Mutating a nanobody against a periplasmic heavy metal sensor

The starting design is a nanobody that sits against a mostly helical face of its target, a periplasmic heavy metal sensor from the Bacteroidota/Chlorobiota group. All structures and effects on binding described here come from a prediction model, and none from the bench.

Target sequence: MHARWLILTVLCLSVATSPLRAQPAEPDSARIAAFVERQMEEMGDVLSLSDDQATAIRAVLAEHARQMQALREGPRPAGRRERRARMEQMRAEREALDRAILDLLDEDQQARYQVWVQERREALRDRGGNRRGGF

Starting nanobody: QVQLQESGGGLVQPGGSLRLSCAASGSTSGIFLMGWYRQAPGKQREQVATILRNGFKEYADSVKGRFTISRDNAKNTVYLQMNSLKPEDTAVYYCNALLRLGPGNLEHSWGQGTQVTVSS

Residues are numbered sequentially along each chain, not by an antibody scheme. The nanobody's CDR2 lies along the target's A59, A62, E63 and R66, while F32 of CDR1 rests on the target's A56, V60 and L104. CDR3 covers the target's D52, Q53, T55 and A56 and reaches across to its D103 and L105. Each step mutates the reference, meaning the best design so far, and is judged against it.

Step 1. E58R and L98Y are made together. In CDR2, E58 lies against the target's A62 and forms a salt bridge with R66; in CDR3, L98 rests on the target's D52, T55 and A56. Predicted affinity falls sharply, and the starting design remains the reference. The model cannot place the variant reliably. An arginine facing R66 could be repelled, and a tyrosine could crowd the helix, but the two effects cannot be separated.

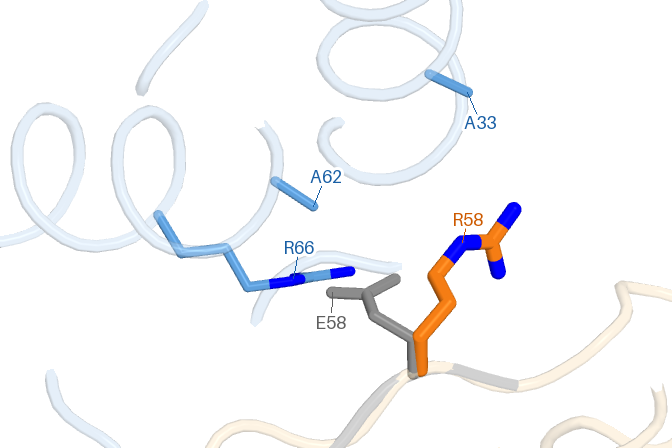
E58R near the target's A33, A62 and R66, with the variant laid onto the earlier pose, the old side chain in gray, the new one in orange and target residues in blue. Each close-up shows one of several predicted models, with close polar atoms joined by dashes; only those that persist from model to model count as bonds in the text.

Step 2. L52I alters a CDR2 leucine that sits on the target's A59 and E63, and E107H replaces a CDR3 glutamate that only grazes the target's D52. The variant is a much poorer predicted binder and is set aside. No dependable pose emerges. Isoleucine branches closer to the backbone than leucine and may fit less well, though the histidine could also be responsible.

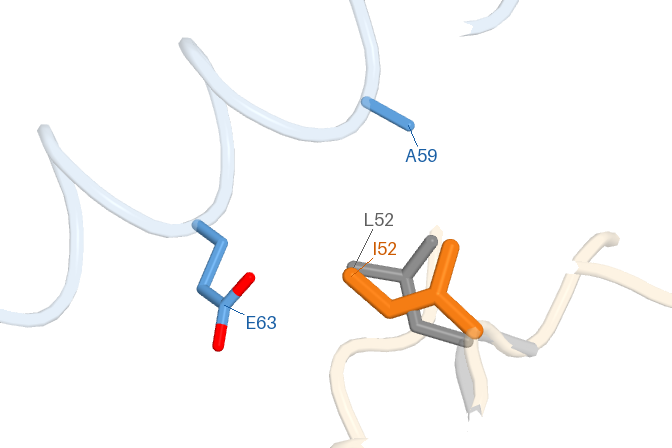
L52I beside the target's A59 and E63, with the variant superposed on the earlier pose.

Step 3. N54T and K57T both lie in CDR2, where N54 hydrogen-bonds to the target's E63 and K57 has no lasting contact with the target. Predicted affinity rises, and this becomes the reference. T54 keeps the hydrogen bond and also packs against E63, while T57 stays clear of the target. The salt bridge from the nanobody's E58 to R66 disappears, so it seems dispensable. The added packing is a plausible source of the gain, although an indirect effect of K57T is possible.

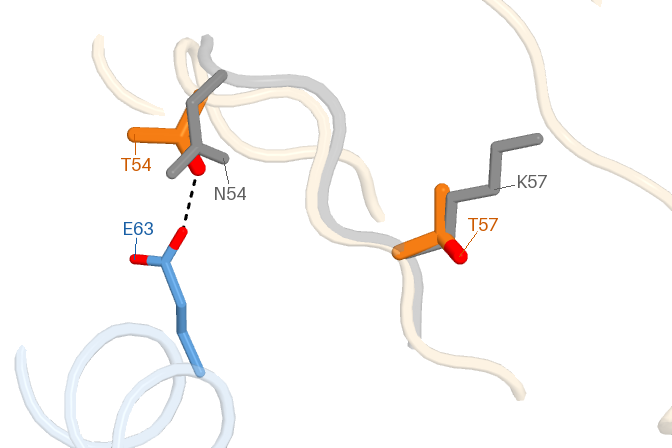
N54T and K57T, shown with the target's E63.

Step 4. T54A, on its own, trims the threonine that bonds to and leans on the target's E63. This is predicted to diminish binding greatly, so T54 stays. The model no longer settles on a pose. Alanine has no hydroxyl to offer the carboxylate and less surface to pack, which suggests that this small polar contact helps anchor CDR2.

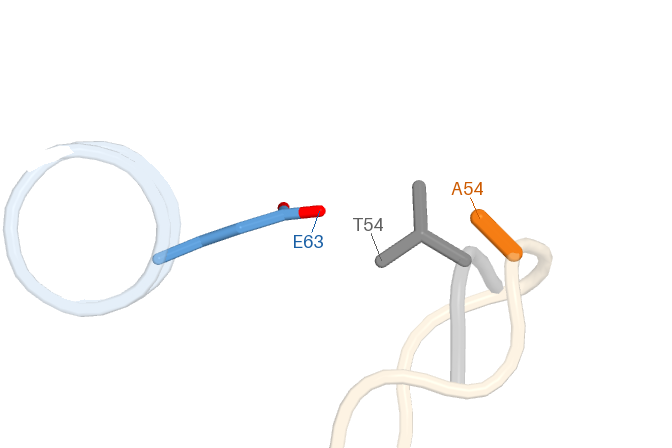
T54A opposite the target's E63.

Step 5. L98F changes the leucine over the target's D52, T55 and A56, and P103I changes a CDR3 proline that brushes the target's D103, L105 and D106. Predicted affinity decreases steeply, and neither mutation is kept. The placement of the nanobody becomes uncertain. As in step 1, a ring at position 98 may be too bulky, but losing the proline could also loosen the loop.

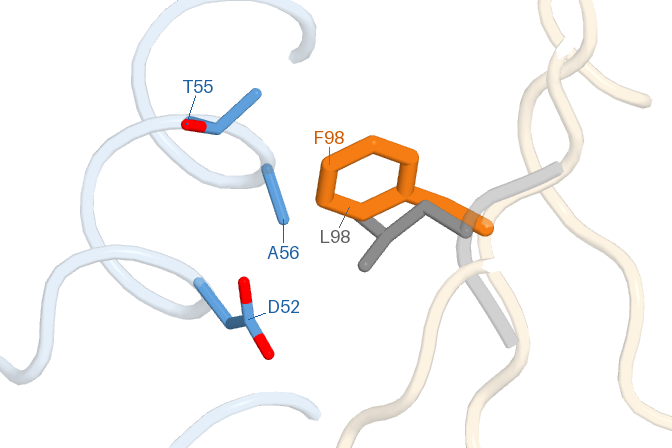
L98F with the target's D52, T55 and A56.

Step 6. L52S and F56R replace two hydrophobic CDR2 residues: L52 on the target's A59 and E63, and F56 across its A62, E63 and R66. The result is a far poorer predicted binder, and the reference is unchanged. There is no trustworthy pose to inspect. Presumably the pair strips away nonpolar cover from the helix, and the new arginine may also sit uncomfortably near R66.

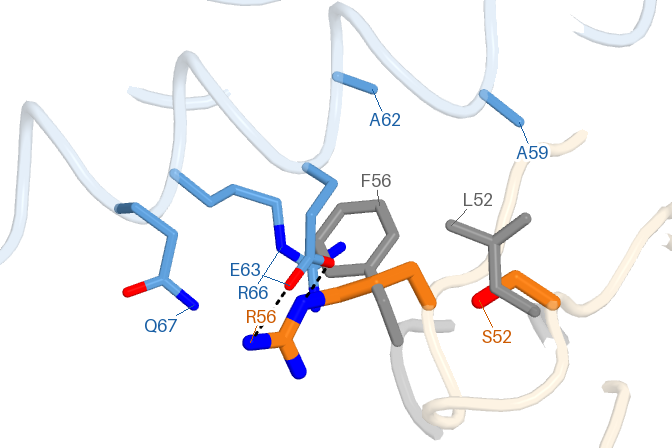
F56R and L52S among the target's A59, A62, E63, R66 and Q67.

Step 7. T54K puts a lysine in place of the threonine that hydrogen-bonds to and packs against the target's E63. Predicted affinity falls a long way, and the threonine is retained. Yet K54 forms a salt bridge with E63, and the nanobody's E58 regains its bridge to R66. These contacts do not explain the loss. Perhaps a long, flexible side chain cannot reproduce the close fit of a short, neutral one.

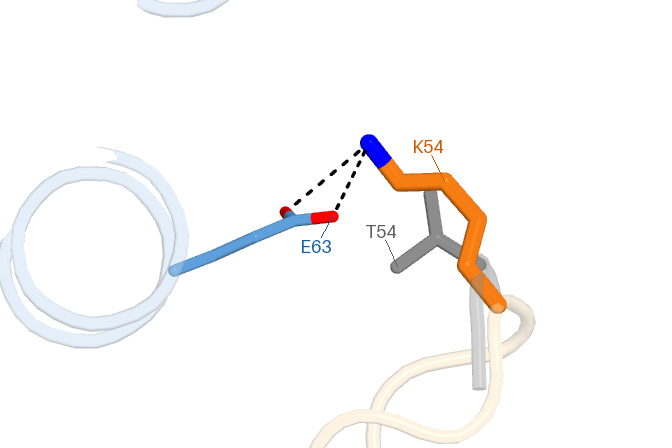
T54K and the target's E63.

Step 8. F56Y adds a hydroxyl to the ring lying on the target's A62, E63 and R66. With it comes G104E, at a CDR3 glycine in light contact with the target's Q53, L104, L105 and D106. Together they are predicted to diminish binding severely and are dropped. The pose is too uncertain to read. Glutamate would restrict the backbone and bring negative charge near the target's D106, but the tyrosine cannot be cleared of blame.

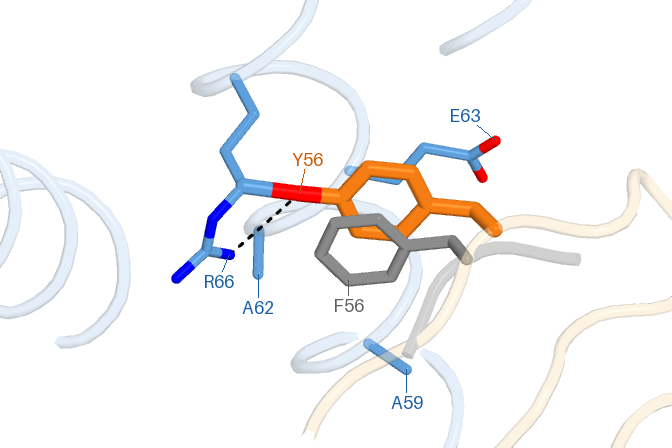
F56Y against the target's A59, A62, E63 and R66.

Step 9. R100N and P103K are both in CDR3. R100 packs on the target's D103, makes a salt bridge with it and hydrogen-bonds to its backbone, while the nanobody's P103 only skims the target's D103, L105 and D106. Predicted affinity increases, and both mutations pass into the new reference. N100 hydrogen-bonds to the backbone and side chain of D103, and K103 just brushes the target's L105 and D106. A compact amide may suit this site better than arginine, or the lysine may help through its charge near an acidic patch; neither is tested alone.

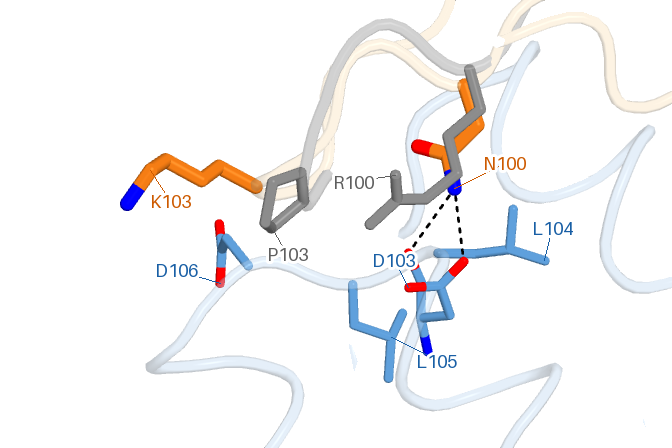
R100N and P103K beside the target's D103, L104, L105 and D106.

Step 10. L52F enlarges the leucine on the target's A59 and E63, and E58R reverses the charge of a residue that now makes only glancing contact with the target's A59 and A62. This is a much poorer predicted binder, so the reference holds. No convincing pose is found. Both variants carrying E58R have fared badly, but each has a second mutation that could account for it.

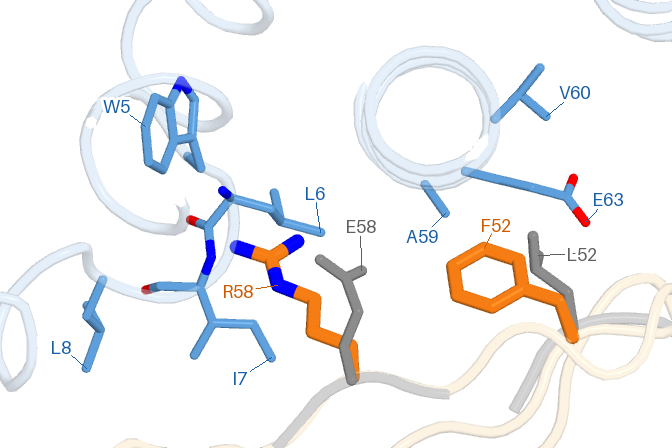
L52F and E58R, with the variant laid onto the earlier pose and the target's W5, L6, I7, L8, A59, V60 and E63 drawn.

Step 11. T54D replaces the hydrogen-bonding partner of the target's E63, and L106I alters a CDR3 leucine resting on the target's D52 and Q53. Predicted affinity decreases, and the pair is not carried forward. I106 keeps the leucine's contacts. D54 gains a salt bridge with R66 but presses its negative charge against E63. The pose shifts, with the nanobody's L52 leaving E63 and its F56 leaving both A62 and E63. Repulsion between the carboxylates is the likelier cause, although it is not isolated.

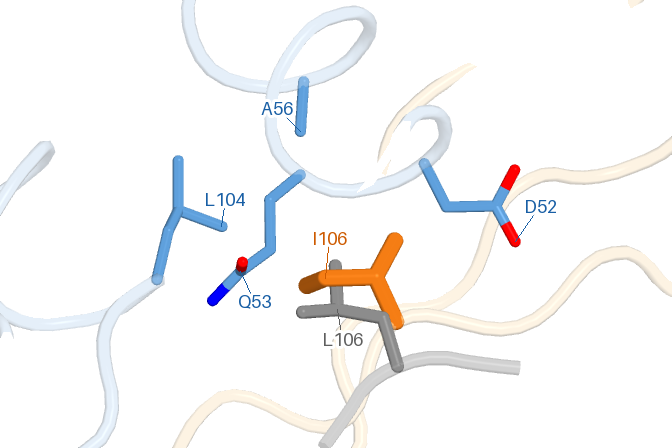
L106I with the target's D52, Q53, A56 and L104.

Step 12. L52F now comes alone, again replacing the leucine on the target's A59 and E63. Predicted affinity falls heavily, and L52 stays. The nanobody shifts, and F52 packs on A59 but not on E63. The rigid ring probably cannot fit where leucine does, and it could by itself account for the loss in step 10.

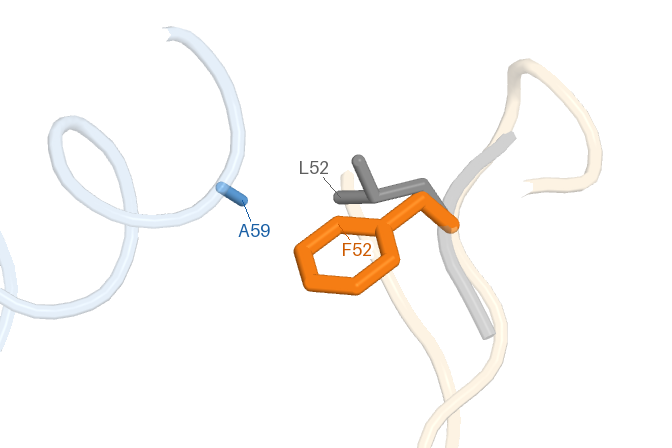
L52F at the target's A59, with the old binder laid onto the new pose.

Step 13. L98A shortens the CDR3 leucine that, in the current reference, lies on the target's D52 and A56. The mutation is predicted to diminish binding substantially and is discarded. A98 makes no persistent contact, and the pose moves: the nanobody's F32 loses the target's V60, although its L106 picks up the target's L104. The leucine appears to fill a space that keeps the nanobody seated on the helix.

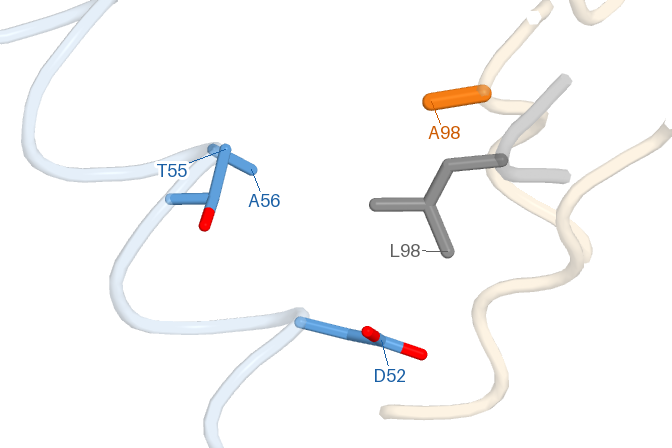
L98A over the target's D52, T55 and A56.

Step 14. H108S replaces a CDR3 histidine that hydrogen-bonds to the target's D52. The variant is a better predicted binder and takes over as the reference. S108 bonds to D52 through both its side chain and its backbone. The nanobody's L33 now packs on the target's A59, and its L106 on the target's L104. The smaller residue probably lets the loop settle closer while still satisfying the carboxylate.

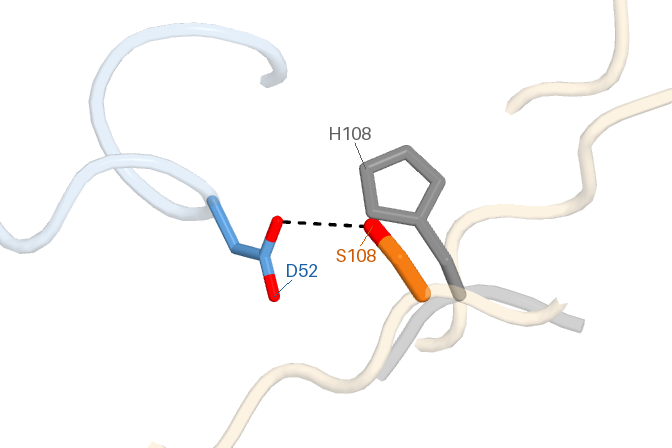
H108S next to the target's D52.

Step 15. L52M swaps the leucine on the target's A59 and E63 for methionine. Predicted affinity is essentially unchanged, and the reference keeps its leucine. M52 preserves both contacts and also reaches the target's V60. A flexible chain of similar size seems able to adapt to this site, though the extra contact brings no evident benefit.

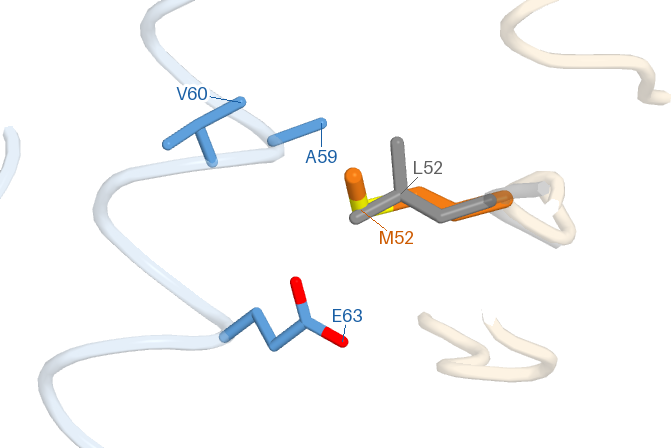
L52M with the target's A59, V60 and E63.

The best design overall is the one from step 14, carrying N54T, K57T, R100N, P103K and H108S. It is a far better predicted binder than the starting design, and its interface is modelled with confidence.

Final nanobody: QVQLQESGGGLVQPGGSLRLSCAASGSTSGIFLMGWYRQAPGKQREQVATILRTGFTEYADSVKGRFTISRDNAKNTVYLQMNSLKPEDTAVYYCNALLNLGKGNLESSWGQGTQVTVSS

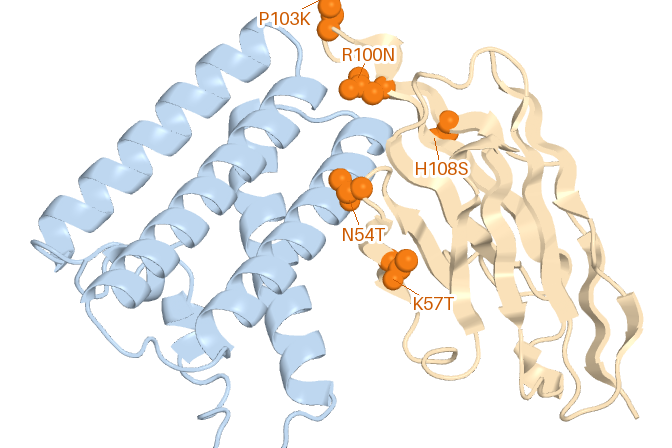
The whole final complex, with the target in pale blue, the binder in pale orange and side chains that differ from the start as orange spheres.

For this target, the predictions favor well-fitted hydrophobic side chains along the alanine-rich helix. That means leucine or methionine at nanobody position 52, over the target's A59 and E63, and leucine at 98, over its A56. The nanobody's F32, L33, F56 and L106 complete the packing, though none is varied alone. At the target's acidic residues, the predictions favor short, neutral hydrogen-bond donors: T54 for E63, S108 for D52 and, less certainly because it arrives with K103, N100 for D103.

The changes to avoid, by these predictions, are phenylalanine at nanobody position 52, alanine at 54 or 98, and lysine at 54. Aspartate at 54, aromatic rings at 98, arginine at 56 or 58, and glutamate in place of G104, whose backbone bonds to the target's Q53 and L105, are also suspect, but they appear only in pairs. Close fit seems to matter more here than added salt bridges.